# A minibinder against the acidic and aromatic face of a barstar domain

An exposed carboxylate is well solvated, and a protein that covers it must make up for the water it displaces. An exposed aromatic ring poses a different problem, one of shape and nonpolar contact. The target here, a barstar (barnase inhibitor) domain-containing protein from Pseudomonadota, presented both at once, with aspartates on helices lying beside loops that held tryptophan, proline and glycine.

Target sequence: MTIAHYENLFADASRAGVHHLPHGPIDDLLAGAGAAGCLVLRVDLAAARNKDEMLAALGHALRFPEWFGQNWDALTDCLLDMGWLPATGYVVILDHCDGIHGRAEADFVTLMQIFQDAAATWREDNIPFWCLVDMQADGIAWLPTVPQPG

The starting minibinder, 94 residues long: RFRLSPEQRRFVREFARRYLGDRVDIDRLLLMIEWHINASGFDPSLSPEEAAERFLRTRAGRAAAKFFLRKSEGRLDEERVFEFLRELFRLYRQ

Co-folded model of the target and the binder:
């Protein structure tokens, strides 16, 4: 039931986008993403203090190639390619976002917009592209939370 | 491994100036093109037209074509991207 819920959810490109990661254990969520055929990628932002460090963490965790220019346009270009990590779907989890959200709010919001745009673009190819944001505080009110099984 | 010759590099720079403007870092563009051609499984025995057609049927080739179309903001279409690739591959043997 719970794993199947997440499998059906993550396989659906029309529902993909930027969401809050649910609080609590996510083992079933991770298993469901795997069962959906999605590549799960985790980016730890705990140590990122500014835009450049956030971009570096993304580039490292997502294995961006040498032509990554470490700016917003370059990030967009790499997210819309992902040819070095071929998959039929993607679930990118941004771990420990409270700090960078507080320290560099405007840049973090820009990052969310880039992931939203990337998801919309991949939807045109029927490829689910999910960005799940780990925030323990009030979060970002205008982002939905991953639907949990009832 | 495919590497762009000096003549191919000059051709790419001129193409980028004409259709992609200043928004694209040229040195990184050259690396991006080399990466995608290698990822597509470049076959030097194909004619330039065959190489361009095969490239565009690969995931790597489609990703590169989408990049060009997006960055051109309407100044390129698929036919122009194909012509660019055909000429790029024609210059390989020179």
């Amino acid at each position: 039931m719970t794993i199947a819920h997440y499998e059906n959810l993550f396989a659906d490109a029309s529902r993909a986008g930027v969401h809050h990661l649910p609080h609590g254990p996510i083992d079933d969520l991770l298993a469901g993403a795997g069962a959906a055929g999605c590549l799960v990628l985790r980016v730890d932002l705990a140590a990122a203090r500014n835009k450049d460090e956030m971009l570096a963490a993304l580039g490292h965790a997502l294995r961006f190639p040498e032509w990554f220019g470490q700016n917003w346009d370059a990030l967009t270009d790499c997210l819309l390619d992902m040819g070095w990590l071929p998959a039929t779907g993607y679930v990118v989890i941004l771990d420990h976002c409270d700090g960078i959200h507080g320290r560099a709010e405007a840049d973090f919001v820009t990052l969310m917009q880039i992931f939203q745009d990337a998801a919309a673009t991949w939807r045109e190819d029927n490829i689910p592209f999910w960005c799940l944001v780990d925030m323990q505080a009030d979060g970002i009110a205008w982002l939905p939370t991953v639907p949990q099984p009832g | 491994r495919f590497r762009l010759s000096p003549e191919q590099r000059r051709f790419v720079r001129e193409f980028a100036r004409r259709y992609l403007g200043d928004r694209v870092d040229i040195d990184r563009l050259l690396l991006m093109i080399e990466w995608h051609i290698n990822a597509s499984g470049f076959d030097p025995s194909l004619s330039p037209e065959e190489a361009a057609e095969r490239f565009l049927r690969t995931r790597a080739g489609r990703a590169a074509a989408k990049f060009f179309l997006r960055k051109s903001e309407g100044r390129l279409d698929e036919e122009r991207v194909f012509e660019f690739l055909r000429e790029l591959f024609r210059l390989y043997r020179q």

All structures and effects on binding came from a computer model's assessment of the interface, and none was measured.

At the start, the binder's helix 2 lay against the target loops carrying Trp67 and Trp84 and also reached target Asp81. Its helix 4 ran past target Asp77, Asp81 and Asp125. In each round a script edited the template, meaning the best binder so far, and the variant was compared with that template.

## The aspartates and the flanking loops

Round 1 tried Lys66Ile + Lys71Met on helix 4, where Lys66 had formed a salt bridge with target Asp125 and Lys71 with target Asp77. The variant ranked far worse. The model could no longer place it reliably, plausibly because nonpolar side chains gave the carboxylates no compensating charge. The share of each edit was unknown, and neither was kept.

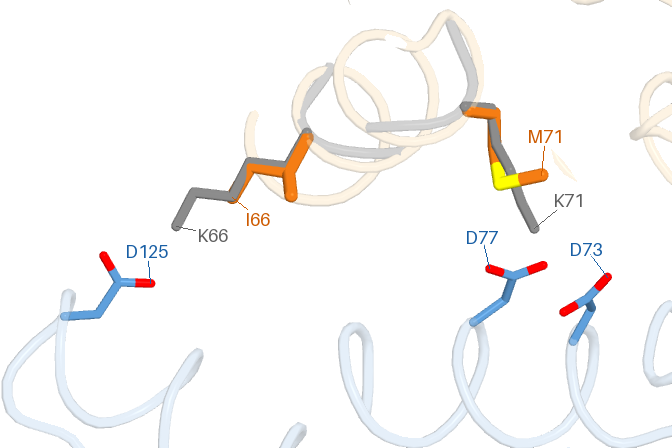
Lys71Met and Lys66Ile laid onto the template's pose, with old side chains in gray, new ones in orange, and target Asp73, Asp77 and Asp125 in blue. In every panel, a dashed line is a polar contact in that particular model; the discussion ignores those that don't recur across predictions.

Round 2 combined Arg28Pro + Ala63Leu. Arg28, on helix 2, had hydrogen-bonded to the backbone of target Glu66 and Phe68 while lying along Trp67, Phe68 and Gly69. Ala63, on helix 4, had touched target Asp81. Predicted affinity fell sharply, and the template stood. Pro28 retained only the Trp67 contact, Leu63 still met Asp81, and binder Arg59 lost its bond to the backbone of target Ala87. Proline, which cannot donate hydrogen bonds and can strain a helix, was a reasonable suspect, but the leucine could not be cleared.

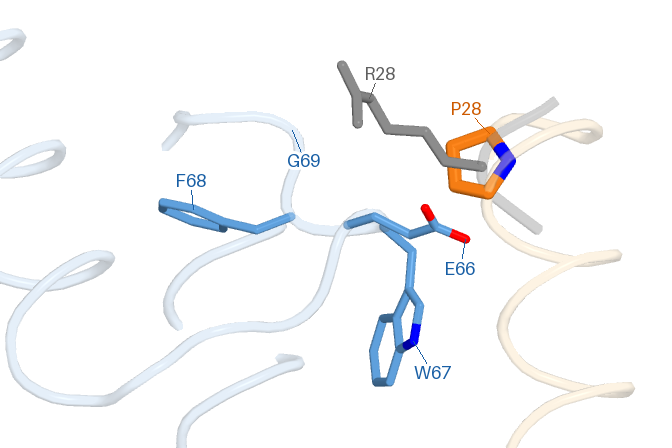
Arg28Pro beside target Glu66, Trp67, Phe68 and Gly69.

Round 3 made Ala39Leu + Arg59Phe. Ala39, on helix 2, had no persistent partner, while Arg59, on helix 4, had hydrogen-bonded to target Tyr90 and the Ala87 backbone. The pair ranked better and entered the template. Leu39 reached target Trp84, and Phe59 settled against target Gly83, Pro86 and Trp122. Nearby, binder Arg28 traded its backbone bond to target Glu66 for one to Trp67, binder Leu31 left Glu66, and binder Trp35 exchanged target Gly83 for Pro65. Covering nonpolar surface probably outweighed the lost hydrogen bonds, although neither edit could be credited alone.

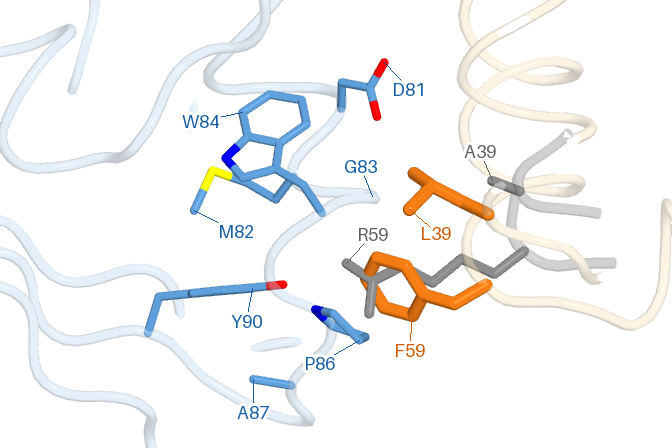
Arg59Phe and Ala39Leu among target Asp81, Met82, Gly83, Trp84, Pro86, Ala87 and Tyr90.

## Helix 2 and the target's Trp67 loop

Round 4 applied Trp35Gln to an indole that rested on target Pro65 and Trp67. The edit was expected to hurt badly and was dropped. No dependable pose emerged, suggesting that with these particular neighbours the binder relied on the ring's broad surface.

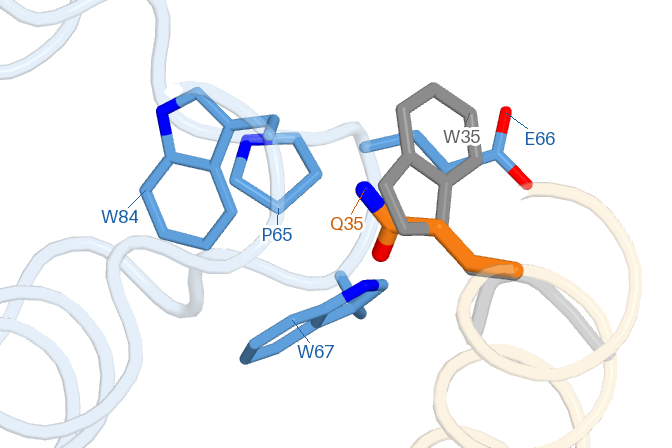
Trp35Gln laid onto the template's pose, near target Pro65, Glu66, Trp67 and Trp84.

In round 5, Met32Arg replaced another side chain lying against target Trp67. This variant ranked far worse and was also set aside. Its placement was too uncertain to reveal new contacts. In this template, the methionine's nonpolar contact may have been hard to replace with a charged group.

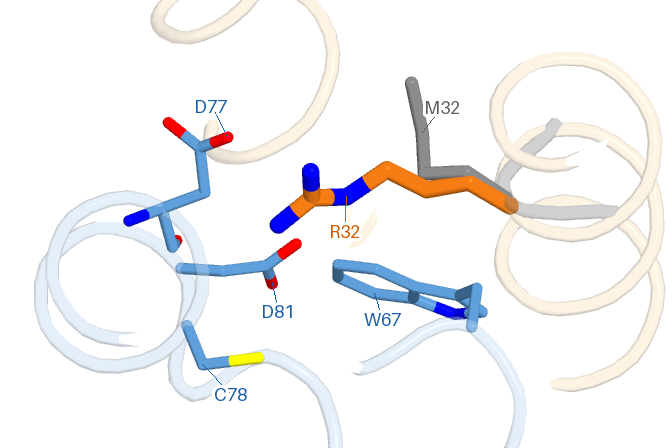
Met32Arg laid onto the template's pose, near target Trp67, Asp77, Cys78 and Asp81.

Round 6 brought together Arg9Lys + Arg28Lys + Met32Arg + Trp35Gln. Arg9, on helix 1, had no lasting target contact. Arg28 had bonded to the backbone of target Trp67 and touched both it and Gly69, Met32 had leaned on Trp67, and Trp35 on Pro65 and Trp67. Predicted affinity rose, and all four edits were carried forward.

Lys9 remained without a partner, and Lys28 kept contact with target Trp67. Arg32 lay along that tryptophan and formed a salt bridge with target Asp81, while Gln35 touched Pro65 and Trp67 and hydrogen-bonded to the latter. Two edits that had each been very damaging alone were thus part of a favored combination. Perhaps the smaller residue at 35 made room for Arg32, or Lys28 let the helix settle differently. The contacts did not establish which.

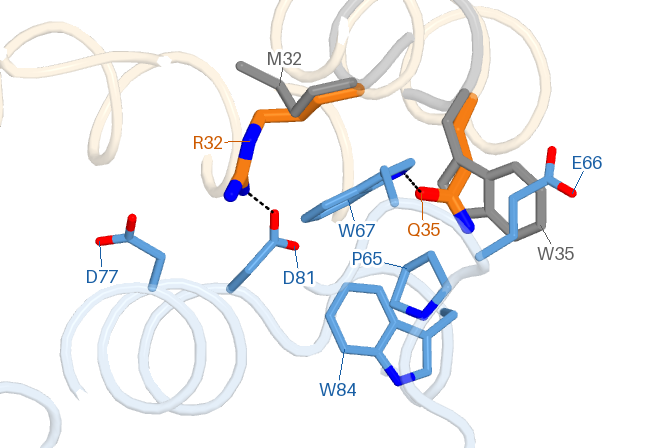
Trp35Gln and Met32Arg with target Pro65, Glu66, Trp67, Asp77, Asp81 and Trp84.

## Around the target's Gly83 loop

Round 7 tested Ala60Pro at a helix 4 position that only grazed target Gly83. The ranking was essentially unchanged, so the template kept alanine. Proline brushed Gly83 just as lightly, and its constrained backbone was apparently tolerated here.

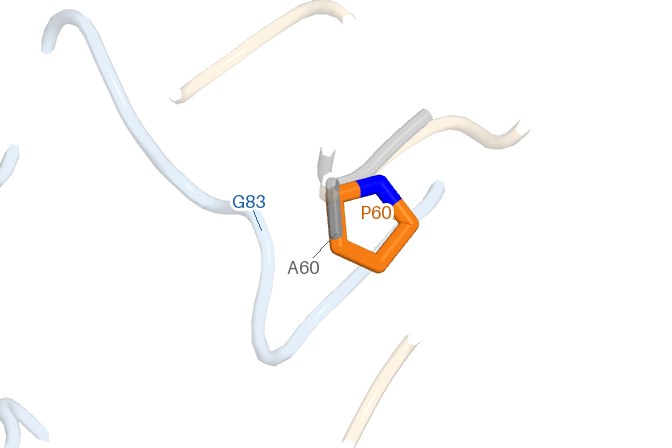
Ala60Pro next to target Gly83.

Round 8 introduced Gln35Tyr + Phe59Met + Ala63Asn + Lys71Tyr. On the target, Gln35 had engaged Pro65 and Trp67, Phe59 had covered Gly83, Pro86 and Trp122, Ala63 had touched Asp81, and Lys71 had paired with Asp77. The set ranked worse and was not adopted.

Tyr35 added target Trp84 but lacked the hydrogen bond to Trp67, and binder Leu39 lost its own contact with Trp84. Met59 no longer reached Gly83. Asn63 bonded to the Asp81 backbone, and Tyr71 offered Asp77 a neutral hydrogen bond in place of a salt bridge. The gains seemingly did not repay the losses, though no single edit could be blamed.

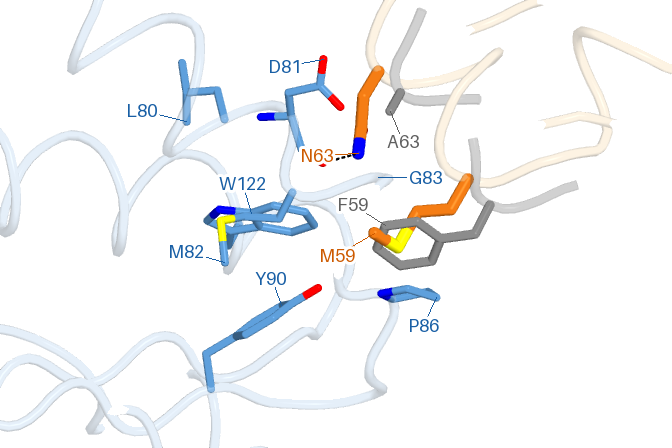
Phe59Met and Ala63Asn among target Leu80, Asp81, Met82, Gly83, Pro86, Tyr90 and Trp122.

Round 9 returned to the alanine skimming target Gly83, with Ala60His. Predicted affinity dropped steeply, and alanine stayed. His60 had nevertheless gained a hydrogen bond to the Gly83 backbone and contact with target Pro86, so the contacts did not explain the result. Since compact proline had been tolerated, the bulk or desolvation cost of the imidazole was a possible cause.

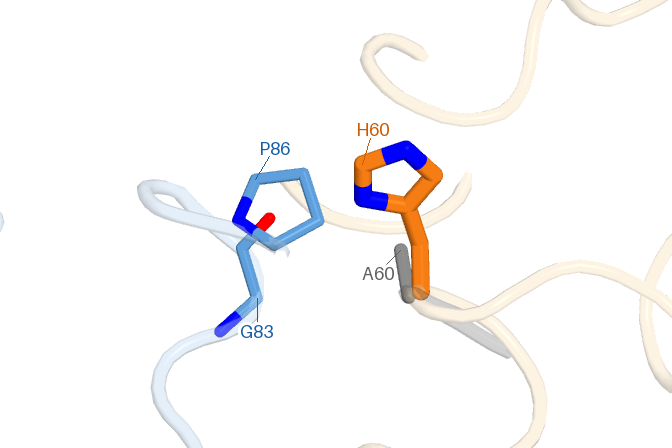
Ala60His with target Gly83 and Pro86.

## Facing the target's Asp77 and Asp81

Round 10 made His36Val + Leu39Ser on helix 2. His36 had touched target Trp67 and Asp81 and hydrogen-bonded to the aspartate, while Leu39 had lain against target Gly83 and Trp84. Together the edits were expected to hurt severely, and both were discarded. The model found no convincing arrangement for the complex. Losing a polar anchor, losing nonpolar cover, or both could have been responsible.

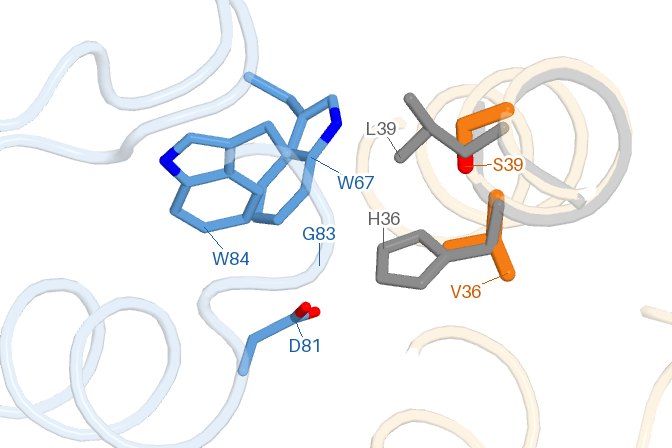
Leu39Ser and His36Val laid onto the template's pose, with target Trp67, Asp81, Gly83 and Trp84.

In round 11, Phe67Ala removed a helix 4 ring that sat against target Asp77. The variant ranked far below the template, which was retained. No trustworthy pose remained, hinting that the ring's bulk helped seat the helix even though its partner was acidic.

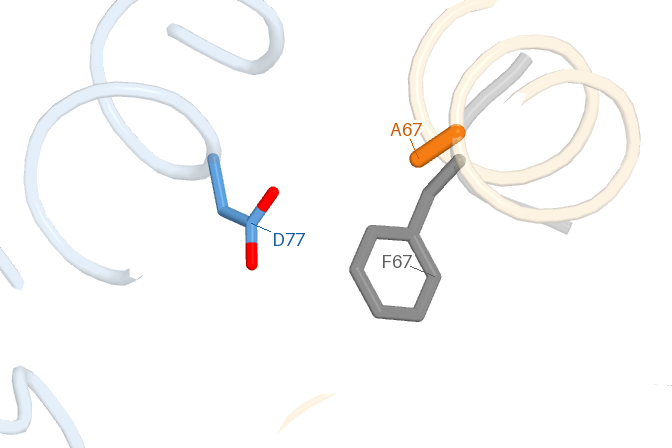
Phe67Ala laid onto the template's pose, beside target Asp77.

Round 12 tried His36Arg, changing only the histidine that touched target Trp67 and bonded to Asp81. A large fall in predicted affinity followed, and histidine was kept. The binder could not be positioned with any certainty. Although arginine can pair with aspartate, this position probably called for the shorter reach and particular geometry of an imidazole.

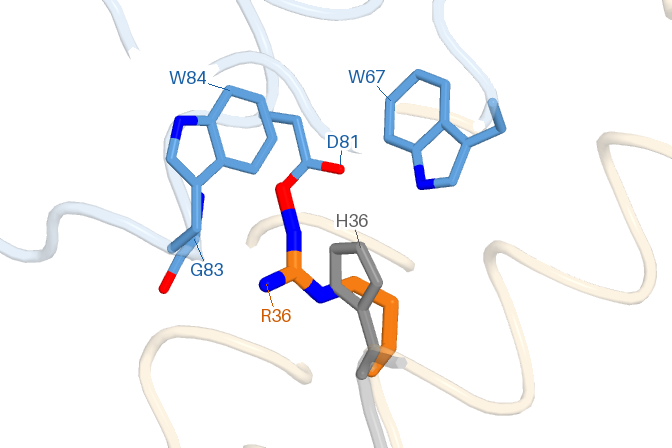
His36Arg with target Trp67, Asp81, Gly83 and Trp84.

## From the target's Asp81 toward Asp125

Round 13 applied Ala63Arg where a methyl group had touched only target Asp81. The edit was expected to help, and the variant became the template. Arg63 hydrogen-bonded to the backbone of target Leu80 and Asp81, lay against Asp81 and Trp122, and formed a salt bridge with Asp125. Binder Lys66 also gained close contact with Asp125. Arginine likely suited the site because it combined reach, hydrogen-bond donors and positive charge, a combination that neither leucine nor asparagine had offered in the earlier mixed variants.

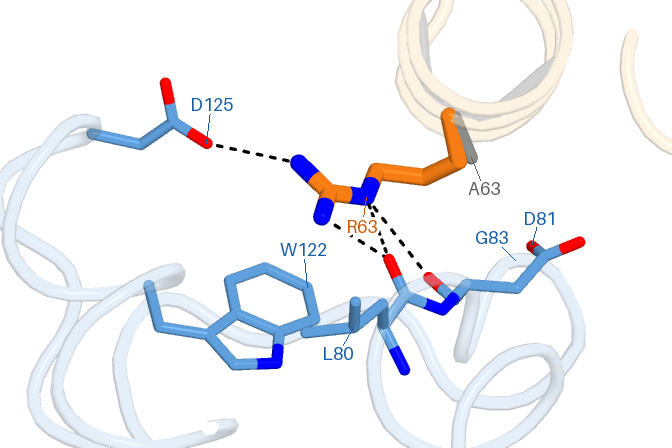
Ala63Arg among target Leu80, Asp81, Gly83, Trp122 and Asp125.

Round 14 revisited the ring beside target Asp77 with Phe67Val. It ranked worse, leaving phenylalanine in place. Val67 touched target Asp81 instead, binder Arg63 gained contact with target Gly83, and binder Arg70 lost its salt bridge to Asp77. Taken with the alanine result, this suggested that a large side chain at 67 supported the local fit, including that of its charged neighbours.

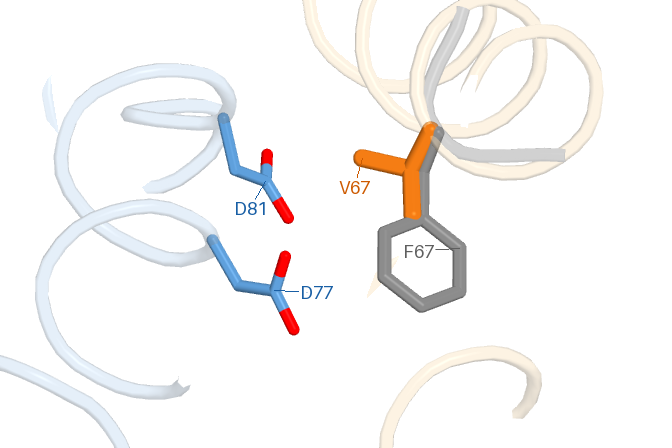
Phe67Val with target Asp77 and Asp81.

## The binder's basic face

Round 15 made Arg63Tyr + Lys66Tyr + Arg70Tyr + Lys71Gly. Arg63 had spanned target Leu80, Asp81, Trp122 and Asp125, and Lys66 had paired with Asp125. Arg70 and Lys71 had paired with target Asp77, with Arg70 also touching Leu80. Predicted affinity fell a long way, and the template was unchanged.

The binder adopted a different pose, in which Tyr63 bonded to target His101 and Glu105 and touched Val109, Ile140 and Trp142. Tyr66 met target Trp142, Tyr70 skimmed target Ala141, and Gly71 had no stable partner. Removing so much positive charge had presumably erased the preference for the original acidic patch.

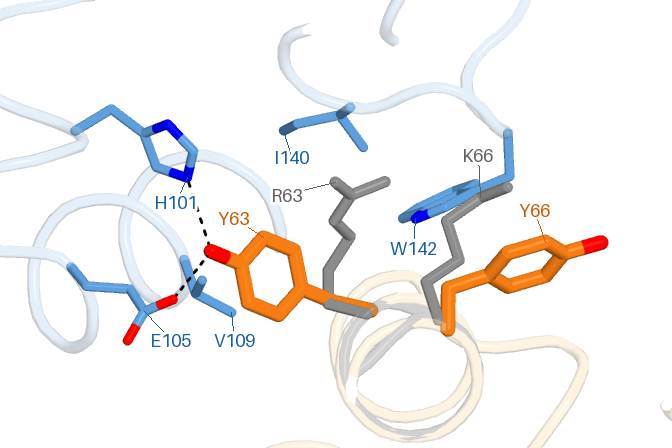
Arg63Tyr and Lys66Tyr, with the template laid onto the new pose, near target His101, Glu105, Val109, Ile140 and Trp142.

Round 16 combined Arg32Asn + Gln35Met + Lys66Tyr + Lys71Thr. The basic residues had formed salt bridges with target Asp81, Asp125 and Asp77, respectively. Arg32 had also lain on target Trp67, while Gln35 had bonded to it and touched Pro65. The variant ranked far worse and was rejected. It yielded no well-defined complex, probably reflecting the loss of polar partners on both helices, though the individual effects were unresolved.

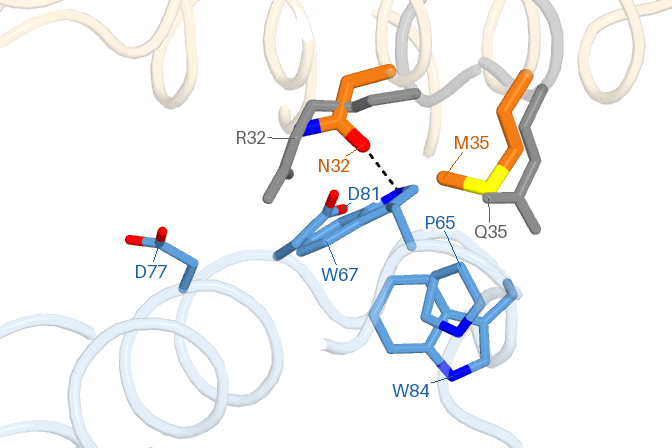
Gln35Met and Arg32Asn with target Pro65, Trp67, Asp77, Asp81 and Trp84.

## The interface as a whole

The best design was the template set in round 13, which ranked far better than the start and had a confidently predicted interface. It carried Arg9Lys + Arg28Lys + Met32Arg + Trp35Gln + Ala39Leu + Arg59Phe + Ala63Arg.

Its sequence: RFRLSPEQKRFVREFARRYLGDRVDIDKLLLRIEQHINLSGFDPSLSPEEAAERFLRTFAGRRAAKFFLRKSEGRLDEERVFEFLRELFRLYRQ

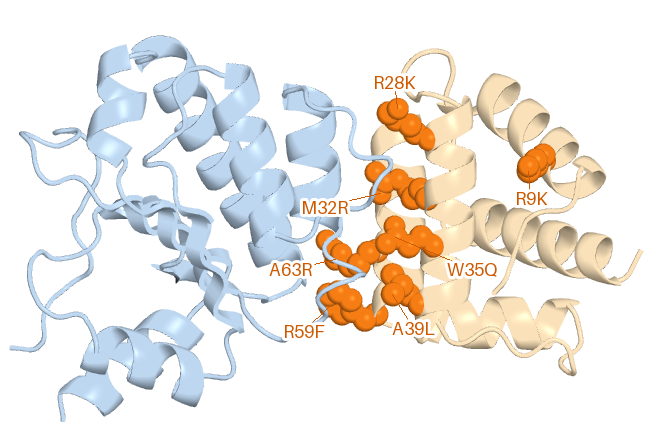
The whole final complex, with the target in pale blue, the binder in pale orange and side chains that differ from the start as orange spheres.

The predictions favored positive charge placed opposite the target's aspartates: binder Arg32 at Asp81, Arg63 and Lys66 at Asp125, and Arg70 and Lys71 at Asp77. Single edits gave the clearest support to a long cationic donor at binder position 63, histidine over arginine at 36, and a large ring at 67. Toward the loops, they favored nonpolar Leu39 and Phe59 as a pair, covering target Trp84, Gly83, Pro86 and nearby Trp122. Around target Trp67, they favored binder Lys28, Arg32 and Gln35 as a set beside the unchanged Leu31, since neither Arg32 nor Gln35 had been tolerated alone.

The predictions argued against stripping basic residues from helix 4, shrinking Phe67, replacing His36, or putting histidine at 60, where compact side chains sufficed. Less certainly, they also disfavored proline at 28.